# Shaping a minibinder against a SiaC family protein

The binder covered a mixed surface on its target, a SiaC family regulatory phosphoprotein domain-containing protein from Microscilla. This surface comprised one face of a helix, a neighboring strand and a loop rich in acidic residues.

Target sequence: MHLFIPQGDFSPAIYWDYTIIRLDIRGESTMENPQDFYAHLIDLLQPSLAANPCKKLELNLDLSYLNTGSQKSLYELFEFFIDQGLDAYINWWVDDAEDDYELQAIGDYTCDFPAFRVRVLQRA

The starting minibinder had 63 residues and met the target with two helices.

Starting sequence: SSPLEREQRRRYRLQLANFEASLADYEREIRQNEAQGGARVENLRRLAAKVRGRIAELREKLA

Backbone model:
């Protein structure tokens, strides 16, 4: 099953492909209350994940801007993936891979979520 | 060693495992695409080099 949520003024576009277990979150996440958006996303994902025994997830995070509330909501989304028993393989898309800050942040995420693998990819 | 030192070494090992997996992926993609070349391969080479530096730092901390 393929699910697509188009980008809103303050919300990212979502692409969900159940057949290959791929989730893409693209654009900006600047909603005043991002918790509602990401909780709704979790509700949409849950039946597809419950029906599929595959435990590997490809996650593409292609976010040019992510406010503090959205950062918290992404952490909760990762906890949901852990609760589902998923091994997430995360592509973290950036504009400039020379920035050491991104690699430091990724190191911290891997310590908080040892079941995940996180790598940086640079936008062309 | 103290509990704090043991936790710090555990965190370094997790970071090392992640960056080693990333490097293996970068190197595989470079090999698969190097005949075509271009900006994607150049970006992957830069990422691989940067991650190699982080791996060396982590290995030194764990030595």
């Amino acid at each position: 099953m393929h699910l697509f949520i188009p980008q809103g003024d303050f919300s990212p576009a979502i692409y969900w492909d159940y057949t290959i277990i791929r989730l893409d979150i693209r654009g900006e996440s600047t909603m005043e209350n991002p918790q509602d958006f990401y909780a709704h996303l979790i509700d949409l994902l849950q039946p597809s994940l419950a029906a599929n025994p595959c435990k590997k997830l490809e996650l593409n995070l292609d976010l040019s801007y992510l406010n503090t509330g959205s950062q918290k909501s992404l952490y909760e989304l990762f906890e949901f993936f852990i609760d589902q028993g998923l091994d997430a393989y995360i592509n973290w898309w950036v504009d400039d891979a020379e920035d050491d800050y991104e690699l430091q942040a990724i190191g911290d995420y891997t310590c908080d979520f040892p079941a995940f693998r996180v790598r940086v990819l640079q936008r062309a | 060693s103290s509990p704090l030192e043991r936790e710090q070494r555990r965190r370094y090992r997790l970071q090392l495992a992640n960056f080693e997996a990333s490097l293996a992926d970068y190197e595989r993609e470079i090999r698969q695409n190097e005949a075509q070349g271009g900006a994607r391969v150049e970006n992957l080479r830069r990422l691989a080099a940067k991650v190699r530096g982080r791996i060396a730092e982590l290995r030194e901390k764990l030595a």

All structures and binding effects described here were computed, and experiments might show something different. Each design was made from, and compared with, the best one up to that point, called the current lead.

## Arg11Ile

Arg11Ile was predicted to impair binding severely. In the starting design, Arg11 on the binder's first helix rested against target Cys111. With the shorter, uncharged isoleucine, the binder could not be placed reliably, which suggested that a hydrocarbon side chain was not enough here. The starting design remained the current lead.

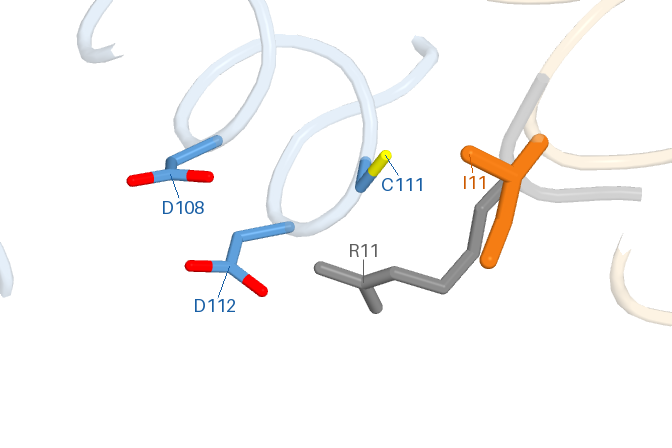
Arg11Ile near target Asp108, Cys111 and Asp112, with the old side chain in gray, the new one in orange and target residues in blue. Here and below, any dashes link polar atoms that lie close in one sampled model; a bond that most other predictions lack is treated as absent in the text.

## Leu14Tyr

With Leu14Tyr, the modelled interaction became much weaker. Leucine, about a turn farther along the same helix, had touched target Cys111 and Pro114. The new design had no dependable binding arrangement, perhaps because the longer, rigid tyrosine did not fit where the target helix ended. Leucine stayed.

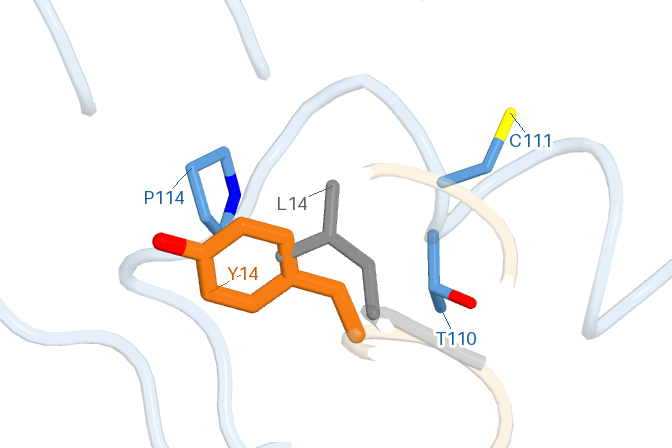
Leu14Tyr beside target Thr110, Cys111 and Pro114.

## Asn18Leu

Asn18Leu was predicted to improve binding, and this design became the current lead. On the first helix, asparagine had contacted target Thr110 and Val118 and hydrogen-bonded to the Val118 backbone. Leucine gave up that bond but extended the packing to target Ile106 and Val120. Covering this largely hydrophobic patch between helix and strand probably outweighed the loss.

Other contacts moved too. Binder Ser22 switched its hydrogen bond from the backbone of target Val118 to that of Val120. Binder Arg11 gained a salt bridge to target Asp112, and binder Arg40 bonded to the target Gln122 backbone, while binder Tyr26 and Glu29 lost contact with target Arg119.

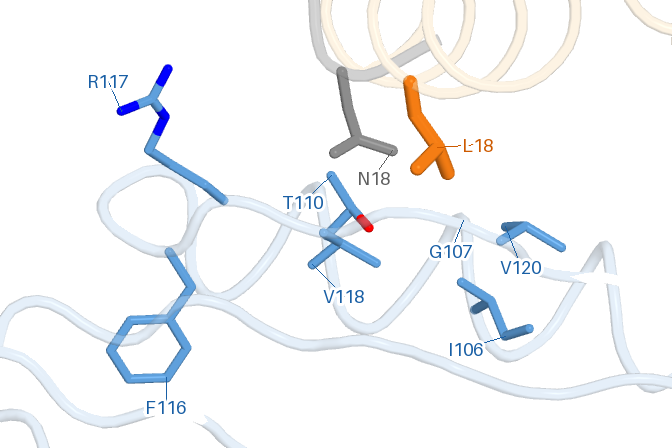
Asn18Leu among target Ile106, Thr110, Val118 and Val120.

## Gln15Trp

Gln15Trp was computed to be highly unfavorable and was dropped. The first-helix glutamine had lain against target Gly107 and Cys111. Glycine lets a neighboring helix approach closely, so tryptophan may have lacked room, although no trustworthy complex emerged to confirm this.

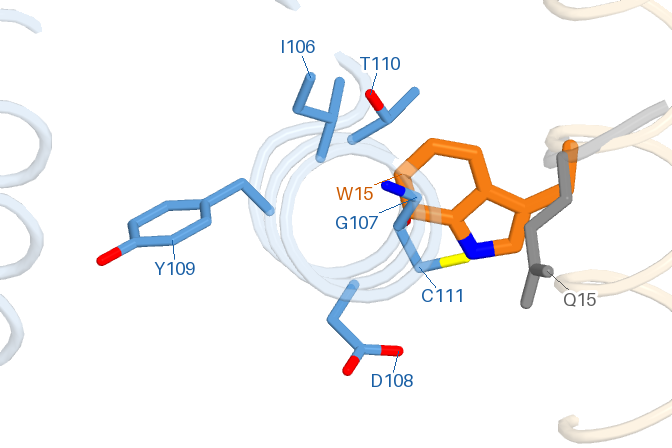
Gln15Trp laid onto the earlier pose, near target Gly107, Asp108 and Cys111.

## Gln15Glu

The modelled interaction weakened with Gln15Glu, so glutamine was retained. Glutamate still touched target Gly107 but no longer Cys111. Binder Arg11 lost a salt bridge to target Asp108, and binder Leu47 and Arg54 lost contacts with target Asp96 and Asp100, respectively. Since the side chain was similar in size, its negative charge beside an acidic surface was the likely cause.

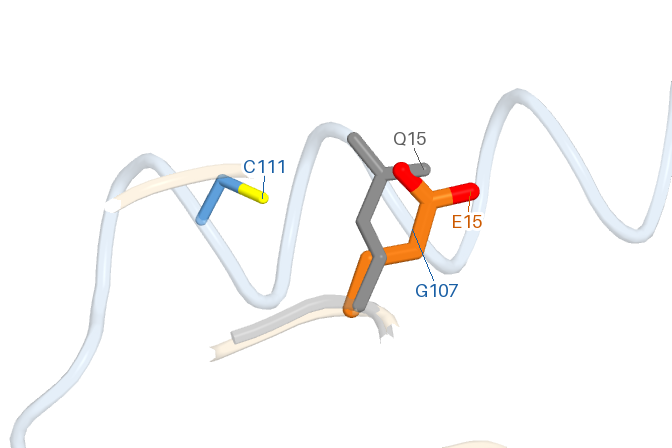
Gln15Glu beside target Gly107 and Cys111.

## Arg11Asn

Arg11Asn was predicted to destabilize the complex greatly. In the current lead, this arginine formed salt bridges with target Asp108 and Asp112 while leaning on Cys111. Short, neutral asparagine could not supply those charge pairs, and the binder's placement became uncertain. The change was discarded.

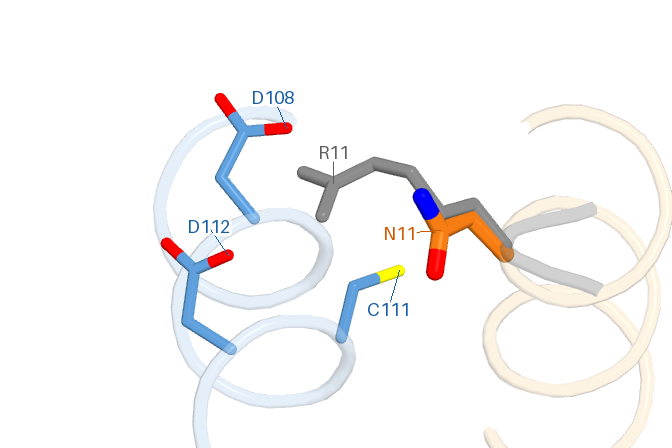
Arg11Asn superimposed on the earlier pose, with target Asp108, Cys111 and Asp112.

## Arg40Tyr

On the binder's second helix, Arg40Tyr was predicted to be harmful and was not kept. Arginine had hydrogen-bonded to both the backbone and side chain of target Gln122, whereas tyrosine lay against target Ala124. Binder Asn43 gained packing on Gln122, but binder Leu47 left target Asp96. The new packing apparently did not repay these losses.

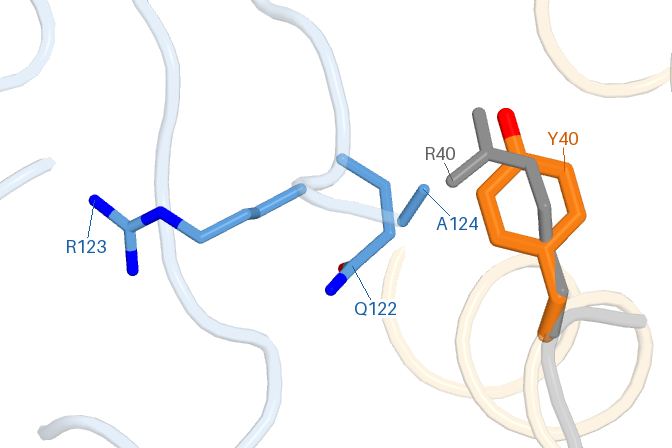
Arg40Tyr near target Gln122, Arg123 and Ala124.

## Arg54Gly

Arg54Gly made the modelled interaction far weaker. This second-helix arginine had packed against target Leu103 and Gln104, with hydrogen bonds to Gln104 and the Asp100 backbone. Glycine removed the side chain and may also have loosened the helix; either could explain why no convincing complex was found. Arginine remained.

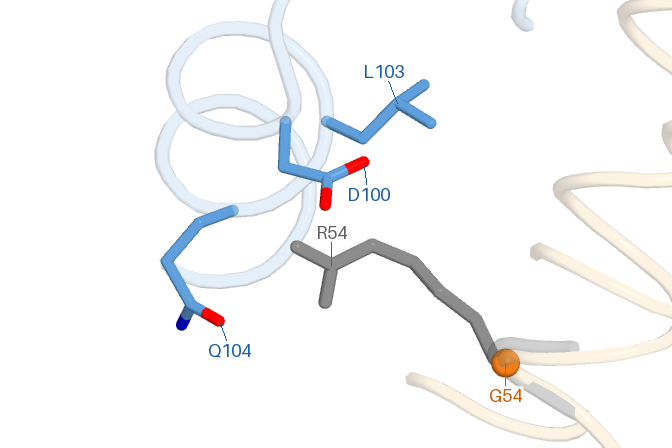
Arg54Gly laid onto the earlier pose, beside target Asp100, Leu103 and Gln104.

## Leu18Arg

A large loss of binding was predicted for Leu18Arg, leaving the current lead unchanged. Leucine had nestled among target Ile106, Thr110, Val118 and Val120. Arginine gave no reliable arrangement, plausibly because burying a charge among mostly nonpolar groups is costly.

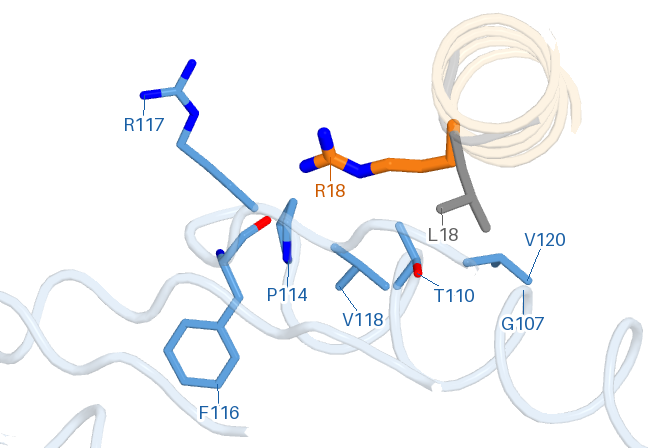
Leu18Arg overlaid on the earlier pose, with target Thr110, Val118 and Val120.

## Ser22Asn

Ser22Asn was computed to be favorable and joined Asn18Leu in the current lead. The first-helix serine had hydrogen-bonded to the backbone of target Val120. Asparagine bonded to the backbones of both Val118 and Val120 and also packed against Val120. An amide can donate and accept hydrogen bonds through separate atoms, which probably suited this exposed strand.

Binder Leu47 also gained contact with target Leu121. In exchange, binder Leu18 lost its contact with target Val120, binder Arg40 its bond to the target Gln122 backbone, and binder Asn43 its packing on target Asp96.

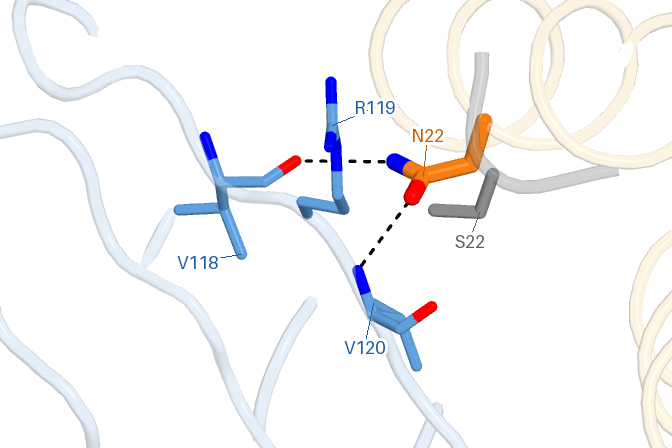
Ser22Asn alongside target Val118, Arg119 and Val120.

## Phe19Asp

Phe19Asp was predicted to be very harmful and was set aside. The aromatic ring on the first helix had covered target Leu103. Aspartate offered a small, charged group to that hydrophobic partner, a likely reason why the binder no longer had a well-defined position.

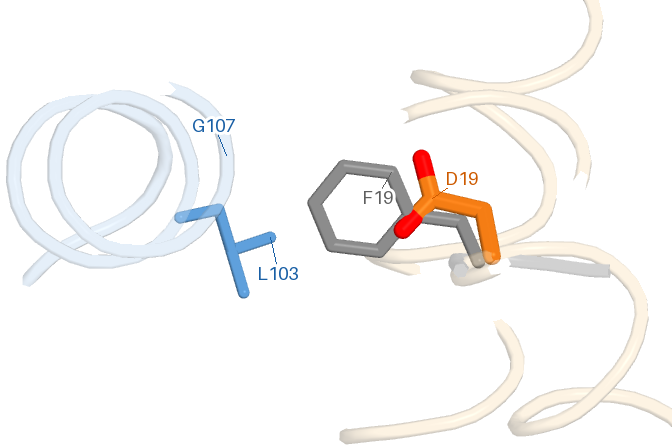
Phe19Asp laid onto the earlier pose, near target Leu103 and Gly107.

## Asn22Ala

The complex was predicted to be strongly destabilized by Asn22Ala. Alanine could not reproduce the hydrogen bonds to target Val118 and Val120 and made no persistent contact. The binder shifted, and its Leu47 lost target Leu121. Asparagine, which seemed to hold the helix in register with the strand, was kept.

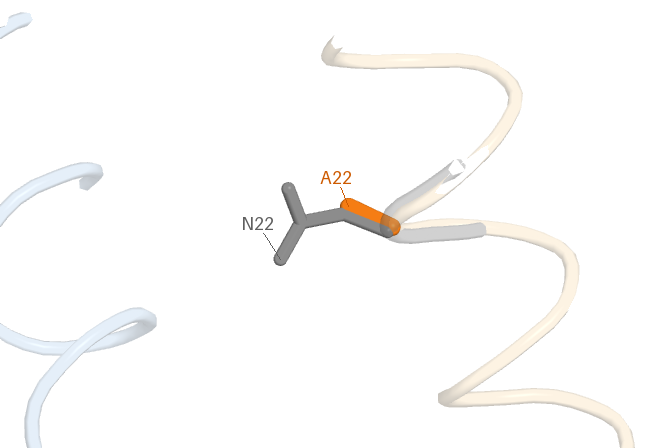
Asn22Ala, with the earlier binder laid onto the new pose.

## Asp25Gln

Asp25Gln was predicted to impair binding greatly and was not adopted. The first-helix aspartate had only grazed target Arg119, yet with glutamine the complex could not be modelled with confidence. So faint a contact did not explain so large an effect.

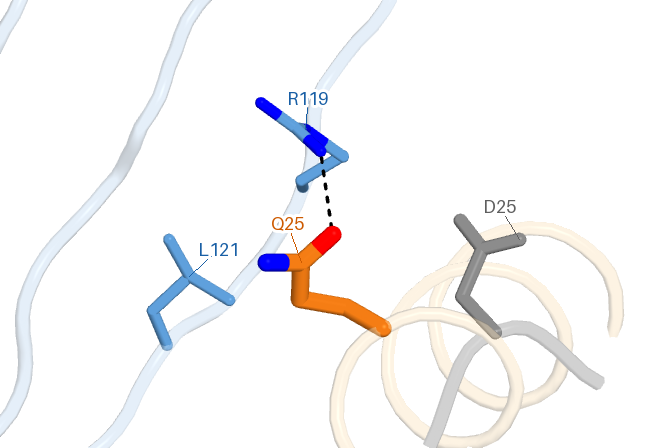
Asp25Gln near target Arg119 and Leu121.

## Gln15Leu

Gln15Leu was computed to be unfavorable, and the current lead stood. Leucine preserved the contacts with target Gly107 and Cys111, and binder Arg10, Leu47 and Lys50 gained new ones. However, binder Phe19 and Asn22 lost packing on target Leu103 and Val120, respectively, and binder Arg46 lost its salt bridge to target Asp96. The cost may have come from this wider rearrangement.

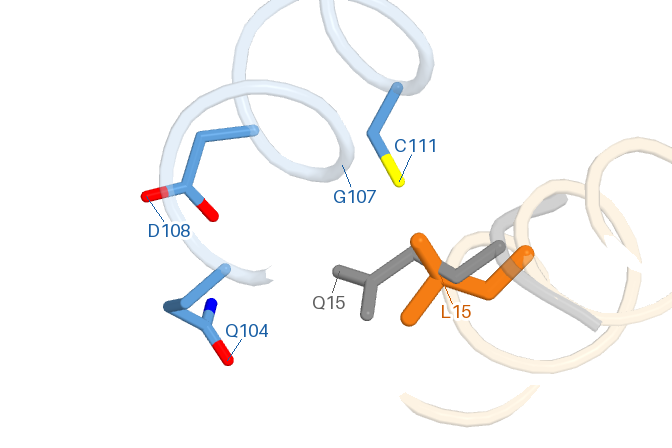
Gln15Leu with target Gln104, Gly107, Asp108 and Cys111.

## Arg11Glu

Reversing a charge with Arg11Glu sharply weakened the modelled interaction. Where arginine had paired with target Asp108 and Asp112, glutamate would be expected to repel them. No credible binding arrangement resulted, and the change was dropped.

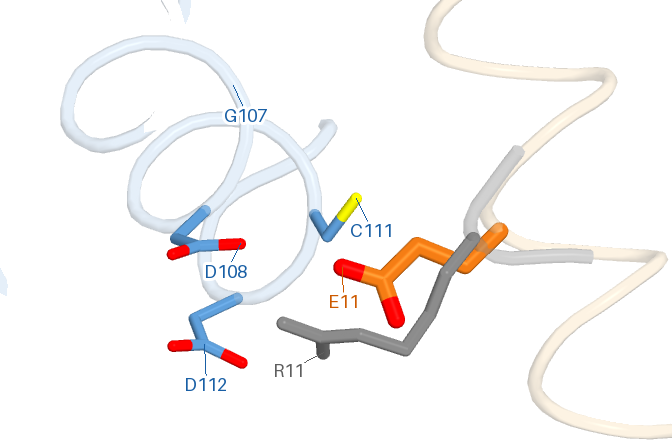
Arg11Glu superimposed on the earlier pose, beside target Asp108, Cys111 and Asp112.

## Arg11Tyr

Arg11Tyr was computed to be strongly unfavorable, so arginine stayed. A tyrosine ring could in principle pack against target Cys111, but it carried no positive charge for the nearby target aspartates. The binder's position was unresolved, as with every other replacement here, which pointed to a need for arginine's charge and reach.

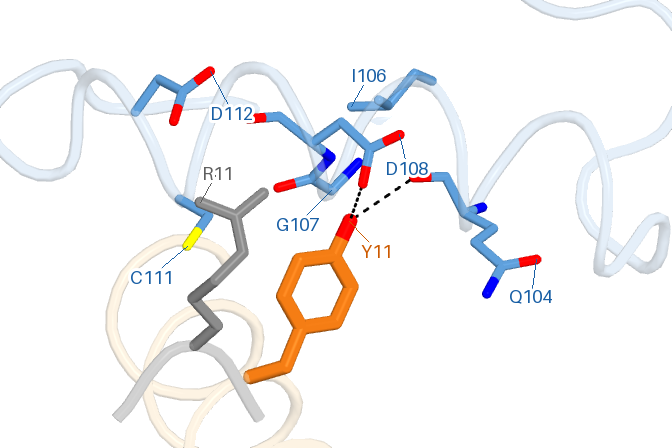
Arg11Tyr near target Gly107, Asp108, Cys111 and Asp112.

## Lys50Arg

Lys50Arg was predicted to stabilize the complex and was carried into the current lead. The second-helix lysine had hydrogen-bonded to the backbone of target Asp95. Arginine kept that bond, added bonds to the backbones of target Ala97 and Asp99 and to the Gln122 side chain, and packed against Ala97. Because the charge was unchanged, the gain probably came from the broad guanidinium group, which can donate hydrogen bonds in several directions.

Binder Phe19 also reached target Gly107, and binder Asn43 engaged target Gln122, although binder Arg54 lost its hydrogen bond to target Gln104.

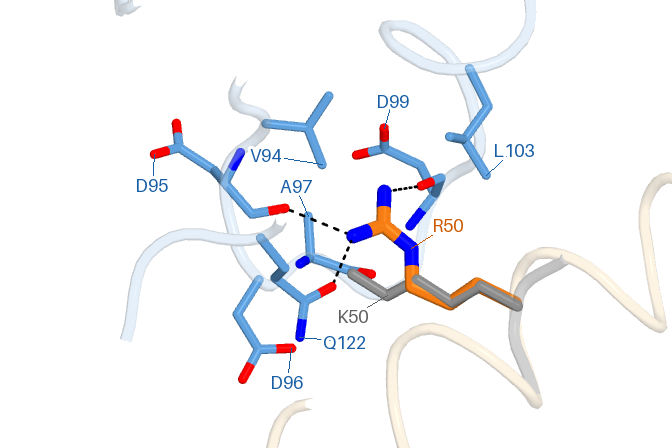
Lys50Arg among target Asp95, Ala97, Asp99 and Gln122.

## Leu18Phe

Leu18Phe was predicted to be harmless, with binding about the same, and did not displace the current lead. Leucine by then touched target Thr110 and Val118, and the larger ring also reached Ile106 and Val120. Binder Arg50 gained a salt bridge to target Asp100, and binder Glu57 no longer lay close to that like charge. Binder Leu14 and Asn22, however, lost packing on target Pro114 and Val120, respectively, so gains and losses may have cancelled.

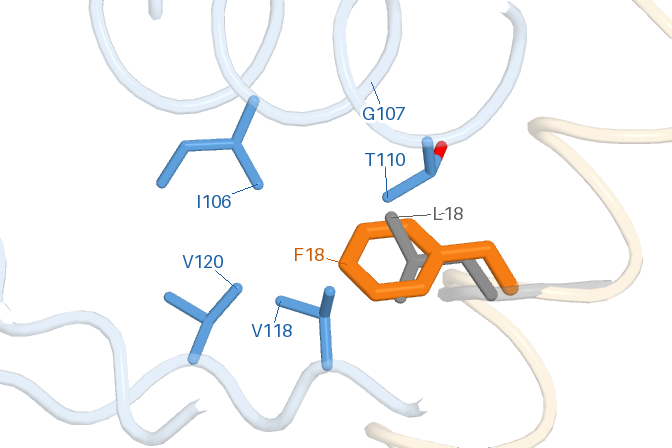
Leu18Phe among target Ile106, Thr110, Val118 and Val120.

## Arg50Leu

With Arg50Leu, predicted binding fell steeply, and the change was rejected. Leucine could form none of arginine's side-chain hydrogen bonds and merely brushed target Asp96, Asp99 and Leu103. The contacts that binder Phe19 and Asn43 had gained with Arg50 also vanished, suggesting that the arginine helped to seat both helices.

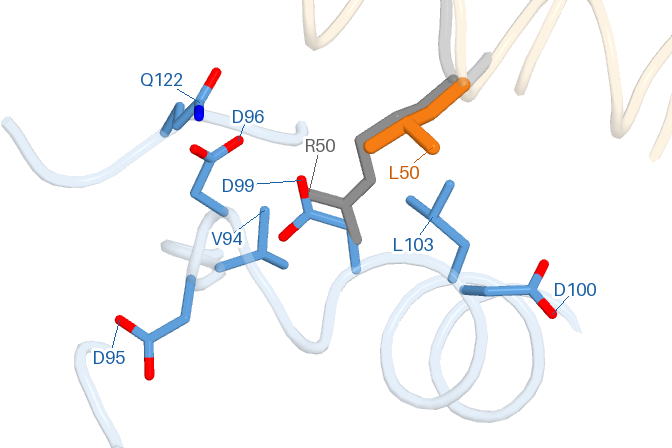
Arg50Leu near target Asp96, Asp99, Leu103 and Gln122.

## What the predictions favored

The best design combined Asn18Leu, Ser22Asn and Lys50Arg. Its interface was modelled with confidence, and its predicted binding was far better than that of the starting design.

Final sequence: SSPLEREQRRRYRLQLALFEANLADYEREIRQNEAQGGARVENLRRLAARVRGRIAELREKLA

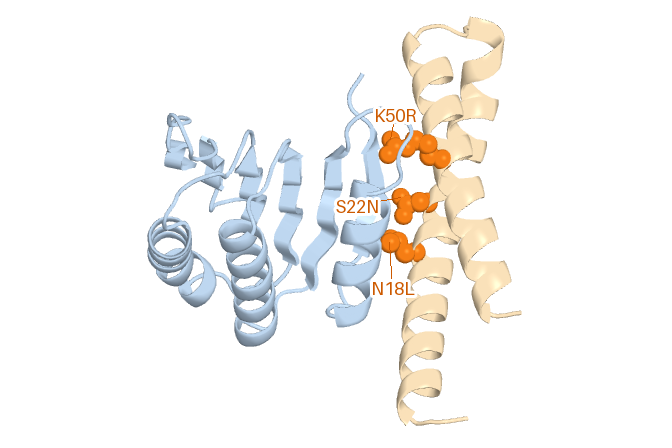
The final complex, with the target in pale blue, the binder in pale orange and the side chains of binder Leu18, Asn22 and Arg50 as orange spheres.

Along the target helix, the predictions favored binder Arg11 beside the aspartates, Leu14 at the helix end, neutral Gln15 over target Gly107, and hydrophobic Phe19 against target Leu103. Between helix and strand, binder position 18 was best served by a nonpolar side chain, either leucine or phenylalanine.

Exposed target backbone was best matched by side chains able to form branching hydrogen bonds: binder Asn22 at the strand and Arg50 at the acidic loop. Binder Tyr26, Asn43, Arg46 and Leu47 added contacts but were never varied. Binder Asp25, Arg40 and Arg54 each fared better than the one replacement tried, although none was among the final design's main contacts.

The predictions argued against new negative charges at binder positions 11, 15 and 19, a positive charge at 18, and bulky rings at 11, 14 and 15. They also disfavored trading the hydrogen-bonding side chains at 22 and 50 for nonpolar ones.